# Designing a minibinder for an SCP2 sterol-binding domain

How can a small protein cover exposed hydrocarbon while satisfying the polar groups beside it? This site on an SCP2 sterol-binding domain-containing protein from Rhodobacterales poses that problem: helices bearing methionine, leucine, valine and alanine adjoin strands bearing lysine, serine, threonine and glutamate.

Target sequence: MSDIITDAVETMNRKIAGRSFDYKVRFELPGEGVFVVDENGARIADEAGDVTLKAKPKVFAAIADGSQNPAAAVMLGKLKISGDMSLALKIGALFG

Starting binder, 83 residues: MSKELKKLYKIAEKRNGFAVEAFTLAIYYLRKGDRELAKEVIKEFINNMEEQIKDIENKPKEKDYAEFLKEEVKLAKAFLKAL

Modelled complex:
Amino acid sequence: MSDIITDAVETMNRKIAGRSFDYKVRFELPGEGVFVVDENGARIADEAGDVTLKAKPKVFAAIADGSQNPAAAVMLGKLKISGDMSLALKIGALFG
Amino acid sequence: MSKELKKLYKIAEKRNGFAVEAFTLAIYYLRKGDRELAKEVIKEFINNMEEQIKDIENKPKEKDYAEFLKEEVKLAKAFLKAL
């Protein structure tokens, strides 16, 4: 359990290294836990964000490695987004 | 592809939401001669969006996003009817 969230945090920290980041994203991985990403990086924390992303770990991994288009994942019901509308519609840029 | 489907696709494209992804896949199946699978793609998209709308529509901070998704559903229902 903790290994999956730890791996997700490490992956996200590599993805956002050196980028400007002025909003908070909450990641919910059902059955595994929660982590957040903001200007201080990715970390294990149960905190509210400006936008929340909910998906199974494999879905997030596929989005991160480019094999799953994020908008298509929402269309397929694999990814659920809530929160700020403008951020929800920009989710692809977060992983890009 | 019918005139109505083309019109609805262009609207979805301009909105740059999630409906354009569903319409693209449905059109792919329609071109392969599988109208029933095309309809199923759209039905499943509608179900997925309605589920997400239910999760957020009563939260004041998410009102704009919920309304955006409701318009996506309205567009998808028109697309399904035109299939």
């Amino acid at each position: 359990m903790s290994d999956i969230i730890t791996d997700a945090v490490e992956t996200m920290n590599r993805k956002i290294a050196g980028r400007s980041f002025d909003y908070k994203v909450r990641f919910e991985l059902p059955g595994e836990g929660v982590f957040v990403v903001d200007e201080n990086g990715a970390r294990i924390a149960d905190e509210a964000g400006d936008v929340t992303l909910k998906a199974k770990p494999k879905v997030f991994a596929a989005i991160a490695d480019g094999s799953q288009n994020p908008a298509a994942a929402v269309m397929l019901g694999k990814l659920k987004i809530s929160g700020d509308m403008s951020l929800a519609l920009k989710i692809g840029a977060l992983f890009g | 592809m019918s005139k109505e489907l083309k019109k609805l696709y262009k609207i979805a494209e301009k909105r740059n939401g999630f409906a354009v992804e569903a319409f693209t896949l449905a059109i792919y199946y329609l071109r392969k001669g599988d109208r029933e699978l095309a309809k199923e793609v759209i039905k499943e998209f509608i179900n997925n969006m309605e589920e997400q709308i239910k999760d957020i529509e009563n939260k004041p901070k998410e009102k704009d996003y919920a309304e955006f998704l409701k318009e996506e559903v309205k567009l998808a229902k028109a697309f399904l009817k035109a299939l």

All structures and outcomes here are computed rather than measured, with each effect judged by comparing predicted interfaces. Each round mutates the template, the best binder so far, and is compared with it. Only an improvement replaces the template. Residues belong to the binder unless assigned to the target.

## Round 1: Glu21 to Arg, Ile56 to Leu, Tyr65 to Leu, Phe68 to Ala

By the model, this variant is far less likely to bind, and it cannot be placed reliably. In the template, Tyr65 and Phe68 of helix 4 cover target Met85, while Glu21 lies against target Ala71, Ala72 and Met75. Removing both rings may uncover hydrophobic surface, though the charge reversal could also matter.

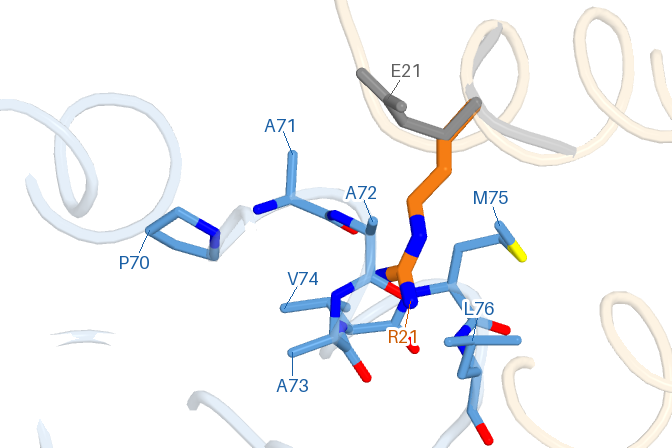
Glu21 to Arg, overlaid on the template pose near target Ala71, Ala72 and Met75, with the old side chain gray, the new orange and target residues blue. Each close-up shows one of several predicted models, with close polar atoms joined by dashes; the text follows the consensus of the predictions, so the two can differ.

## Round 2: Phe45 to Leu, Met49 to Val, Glu62 to His

The predicted chance of binding drops sharply, with no dependable pose. The template's Phe45 and Met49, in helix 3, meet target Met75 and Val74, which shorter side chains may fail to reach. Histidine may also forfeit Glu62's hydrogen bond to the backbone of target Gly83.

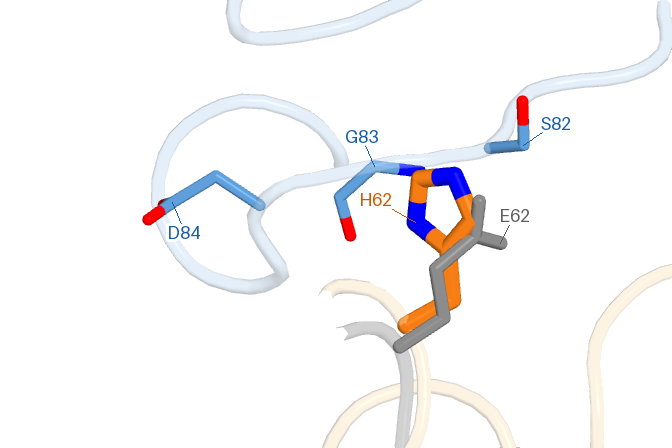
Glu62 to His, overlaid on the template pose near target Ser82, Gly83 and Asp84.

## Round 3: Glu21 to Asp, Asp55 to Ala, Tyr65 to Phe

Binding becomes much less likely in the model, which settles on no clear arrangement. Aspartate offers less hydrocarbon than glutamate to target Ala71 and Met75, a possible cost. That cannot be separated from removing a charge near target Lys80 or the hydroxyl of Tyr65.

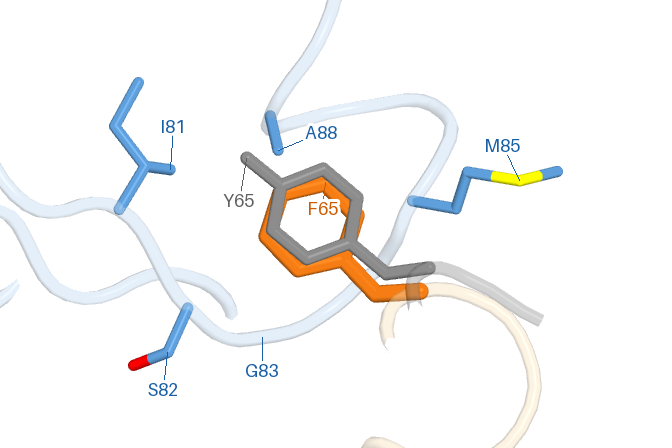
Tyr65 to Phe, with target Ile81, Met85 and Ala88.

## Round 4: Gln52 to Asn, Asp55 to Trp, Tyr65 to Phe

This combination is more likely to bind, by the model, and becomes the template. Where Asp55 only grazes target Lys80, Trp55 spreads across target Thr52, Lys54, Lys80, Ile81 and Ser82. A broad indole plausibly suits these strands because lysines offer long hydrocarbon stems beneath their charges.

Asn52 stays against target Lys80 and adds a hydrogen bond to the backbone of target Ile81. Phe65 retains target Met85 and Ala88 while also reaching target Ile81 and Ser82. Phe65 appears in round 3 too, so it does not guarantee a gain, and the credit belongs to the set.

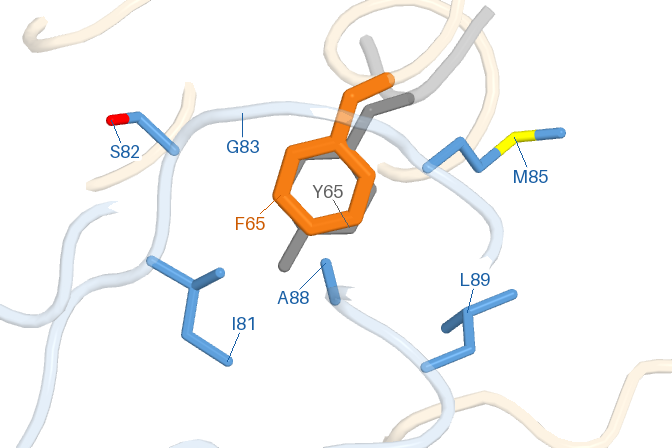
Tyr65 to Phe, with target Ile81, Ser82, Met85 and Ala88.

## Round 5: Phe45 to Asp, Asn48 to Arg, Met49 to Trp, Glu51 to Tyr

The model rates binding far less likely and finds no convincing placement. Asn48's amide normally hydrogen-bonds to the backbone of target Met75 and Leu76, a geometry arginine may not reproduce. Aspartate also puts charge where Phe45 covers target Met75, and tryptophan may crowd target Val74.

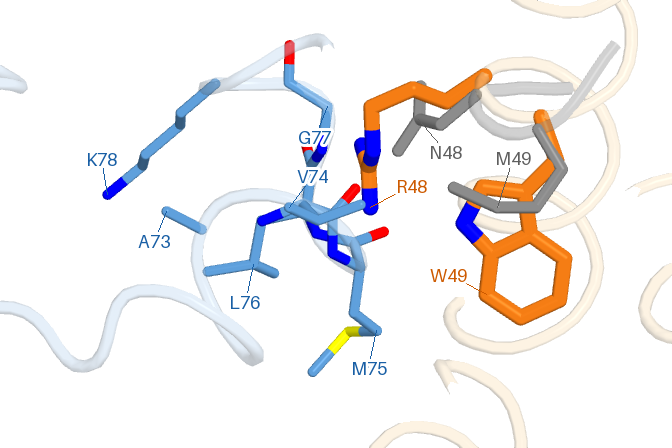
Asn48 to Arg and Met49 to Trp, overlaid on the template pose near target Val74, Met75 and Leu76.

## Round 6: Phe18 to Val, Trp55 to Tyr, Glu62 to His

These mutations make predicted binding much less likely and leave the pose uncertain. Phe18, in helix 2, spans target Ala71, Val74, Ile81 and Leu89. Valine probably cannot bridge them, while tyrosine offers the target strands less surface than tryptophan.

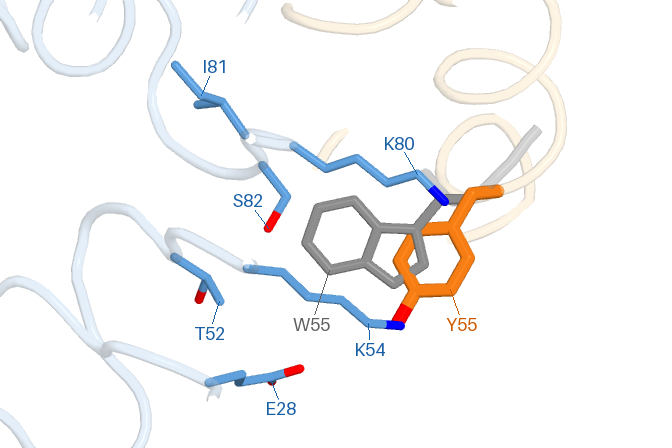
Trp55 to Tyr, overlaid on the template pose near target Thr52, Lys54 and Lys80.

## Round 7: Phe45 to Lys, Asn48 to Leu, Glu51 to Arg, Phe65 to Leu

The result is far less likely to bind in the model, with no trustworthy pose. Leucine's side chain cannot make Asn48's hydrogen bonds, and lysine brings charge toward target Met75. Leu65 may also fill less of the space beside target Met85.

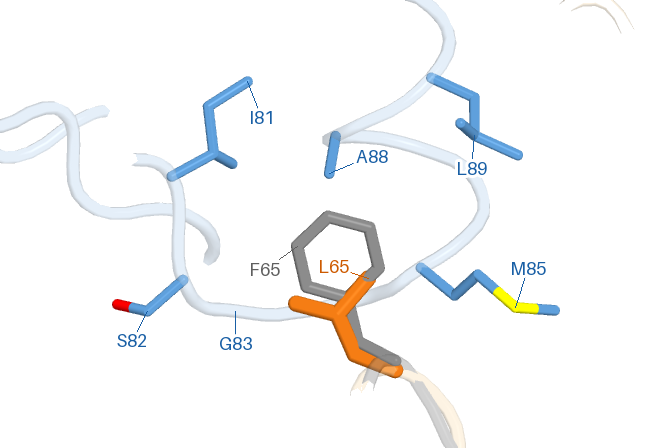
Phe65 to Leu, overlaid on the template pose near target Ile81, Met85 and Ala88.

## Round 8: Glu21 to Asp, Lys59 to Glu, Phe68 to Trp

Computed prospects for binding fall steeply, and no firm pose emerges. Phe68 rests on target Met85 and Leu89, where tryptophan may be too bulky. Shortening Glu21 or reversing the charge of Lys59, near target Ser82, could equally contribute.

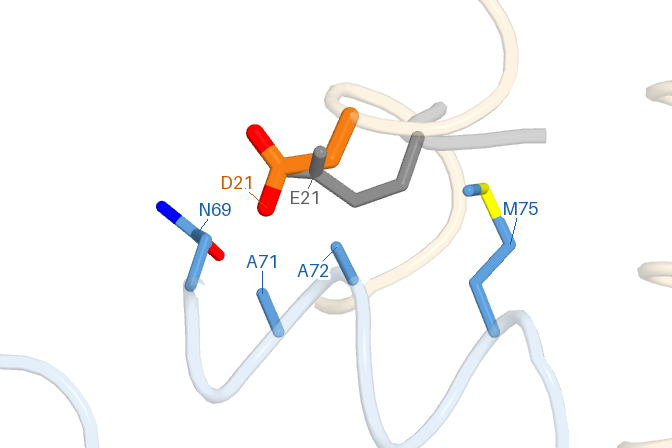
Glu21 to Asp, with target Asn69, Ala71, Ala72 and Met75.

## Round 9: Glu62 to Arg, Phe65 to Tyr, Phe68 to Lys

According to the model, binding is much less likely, and the orientation is unresolved. Lysine probably substitutes poorly for a ring against target Met85 and Leu89. Arginine reverses the charge beside target Gly83, and Tyr65 returns a hydroxyl to a largely nonpolar contact.

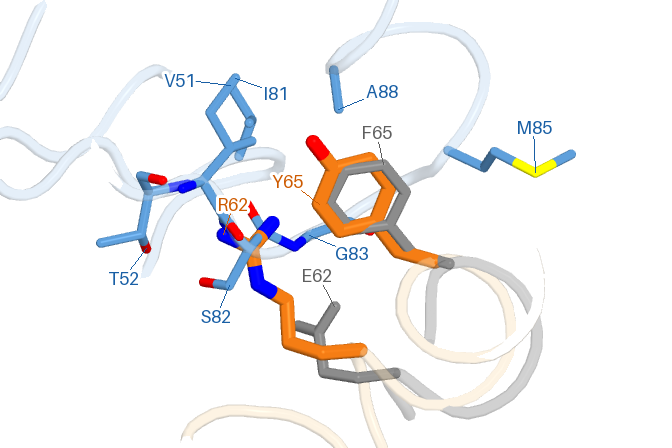
Phe65 to Tyr and Glu62 to Arg, overlaid on the template pose near target Ile81, Gly83 and Met85.

## Round 10: Gly17 to Trp, Phe45 to Tyr, Trp55 to Tyr

The model judges this variant far less likely to bind. Tyr55 keeps target Lys54 and Lys80 but loses target Thr52, Ile81 and Ser82, suggesting that the indole's breadth matters. Tyr45 still covers target Met75, Trp17 finds no lasting partner, and neighbouring Phe18 loses target Ala71.

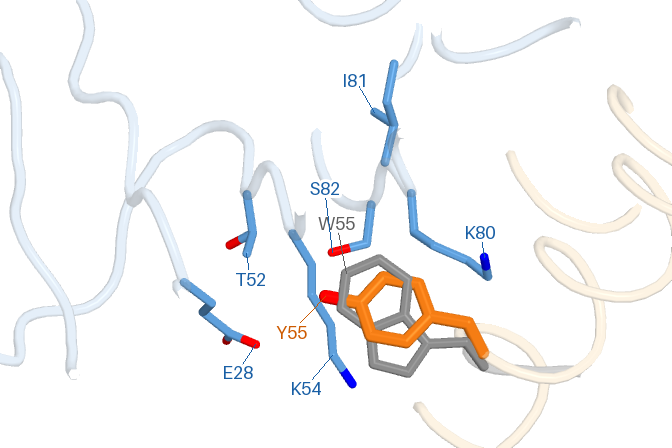
Trp55 to Tyr, with target Thr52, Lys54, Lys80, Ile81 and Ser82.

## Round 11: Glu21 to Gln, Ala22 to Leu, Ile56 to Gln, Glu62 to Arg

Binding is predicted to be much less likely, with no reliable complex to inspect. Little Ala22 already touches target Met75, so leucine may crowd it. The other mutations alter side chains that meet target Ala71, Ser82 and Gly83, leaving the cause open.

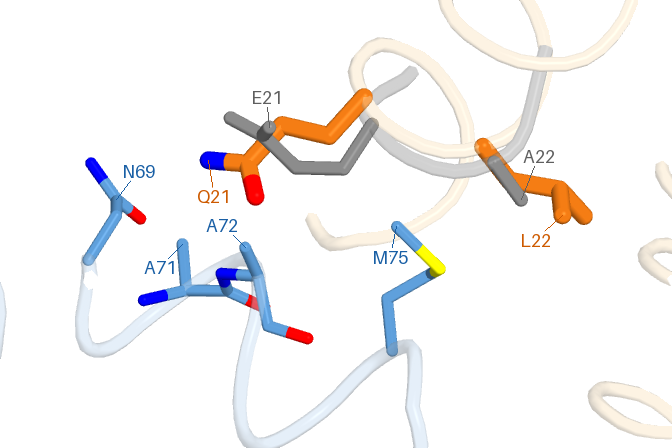
Glu21 to Gln and Ala22 to Leu, overlaid on the template pose near target Ala71 and Met75.

## Round 12: Phe18 to Trp, Glu21 to Val, Trp55 to Asp

The modelled likelihood of binding falls a long way, and the placement is doubtful. Restoring Asp55 removes the ring that covers the target strands. A larger ring at position 18 evidently does not compensate and may fit poorly between target Val74 and Leu89.

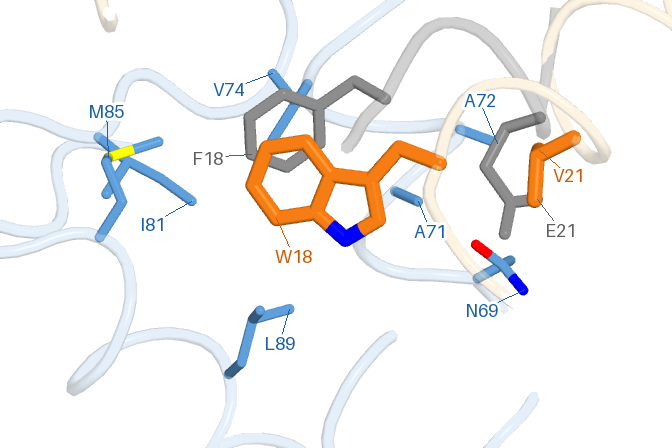
Phe18 to Trp and Glu21 to Val, with target Ala71, Val74 and Leu89.

## Round 13: Ala22 to Ile, Phe45 to Leu, Glu62 to Asp

This set is far less likely to bind, by the model. Ile22 and Leu45 still meet target Met75, and Asp62 keeps the hydrogen bond to target Gly83 while adding another to target Ser82. Glu21 loses target Ala71 and Phe65 loses target Ser82, but these modest shifts hardly explain so large a decline.

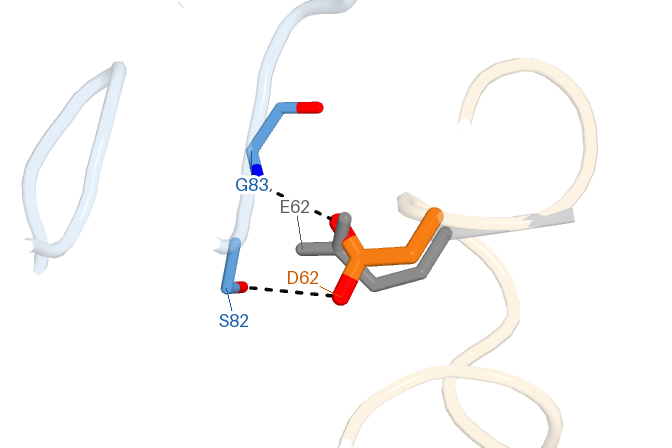
Glu62 to Asp, with target Ser82 and Gly83.

## Round 14: Phe18 to Tyr, Glu50 to Lys, Pro60 to Glu

The model finds binding more likely, and all three mutations enter the template. Tyr18 keeps target Ala71, Val74 and Leu89, loses target Ile81, and gains a hydrogen bond to the backbone of target Ala88. Meanwhile Glu62 loses its hydrogen bond to target Gly83, and Phe65 leaves target Ser82. The new hydroxyl may help, but Lys50 and Glu60, which lack persistent target contacts, could act through the binder's fold or charge.

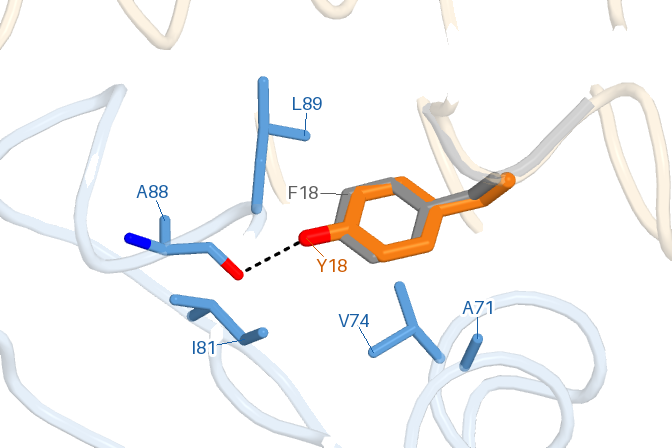
Phe18 to Tyr, with target Ala71, Val74, Ala88 and Leu89.

## Round 15: Asn52 to Glu, Lys59 to Tyr, Glu62 to Gln

Predicted binding becomes far less likely. In the current template, Lys59 forms a salt bridge with target Glu28, whereas Tyr59 has no stable partner. Trp55 also loses target Thr52. These losses may outweigh the hydrogen bonds that Glu52 keeps to the backbone of target Ile81 and Gln62 restores to that of target Gly83.

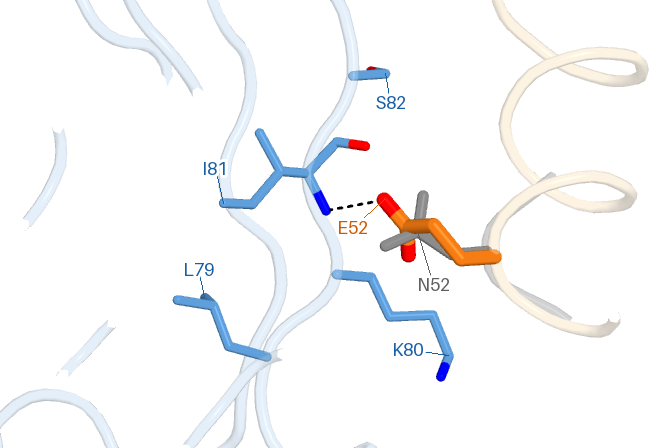
Asn52 to Glu, with target Leu79, Lys80, Ile81 and Ser82.

## Round 16: Lys50 to Asn, Glu51 to Asp, Trp55 to Asp

The model considers this variant much less likely to bind and cannot position it securely. Lys50 has no regular target partner and Glu51 merely brushes target Lys80, so losing Trp55's broad packing is the most plausible cause.

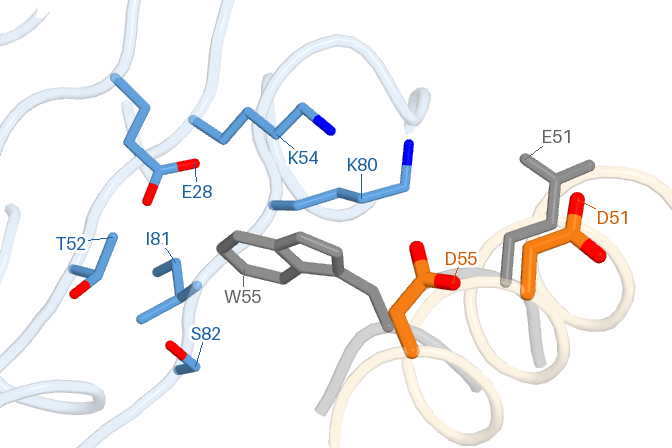
Trp55 to Asp and Glu51 to Asp, overlaid on the template pose near target Lys54, Lys80 and Ser82.

## Round 17: Asn16 to Glu, Arg31 to Lys, Glu51 to Asp, Ala76 to Gly

By the model, binding is more likely, and all four mutations are kept. Like their predecessors, Glu16 and Asp51 only skim target Leu89 and Lys80, while Lys31 and Gly76 make no sustained contact. Tyr18 loses its hydrogen bond to target Ala88, so the contacts do not explain the gain. Tolerance of Asp51 here further implicates the loss of Trp55 in round 16.

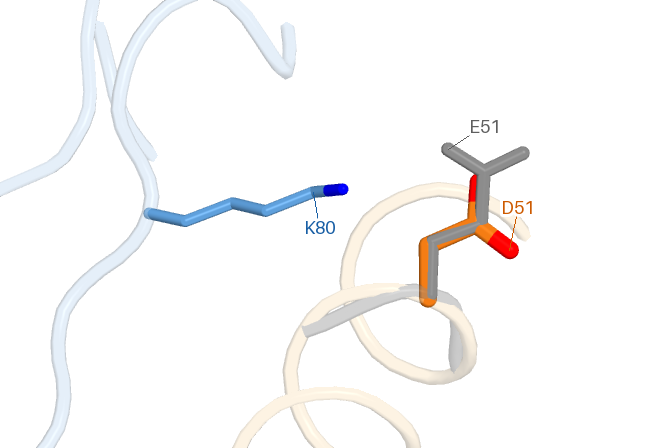
Glu51 to Asp, with target Lys80.

## The final design and what the site asks of it

The best design combines the mutations of rounds 4, 14 and 17. The model places it confidently and finds it far more likely to bind than the starting binder.

Final sequence: MSKELKKLYKIAEKREGYAVEAFTLAIYYLKKGDRELAKEVIKEFINNMKDNIKWIENKEKEKDFAEFLKEEVKLGKAFLKAL

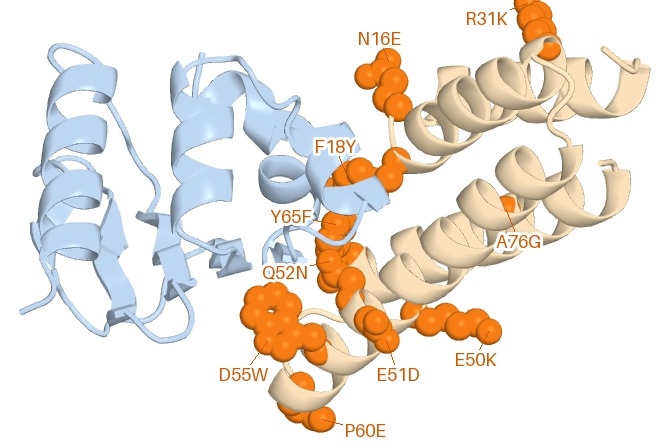
The final complex, with the target pale blue, the binder pale orange and side chains that differ from the start as orange spheres.

The predictions favor aromatic cover for the target's nonpolar helices: Tyr18 over target Ala71, Val74 and Leu89, Phe45 on target Met75, and Phe65 and Phe68 on target Met85 and Leu89. Glu21, small Ala22 and flexible Met49 complete this packing. On the target strands, they favor a broad Trp55 and a positive Lys59 opposite target Glu28. The short amides of Asn48 and Asn52 supply hydrogen bonds to the target backbone.

The predictions disfavor sets that shrink Trp55, replace interface rings with aliphatic or charged side chains, enlarge Ala22, or replace Glu21, Asn48, Lys59 or Glu62. Because every round changes several residues, each single-position preference remains an inference.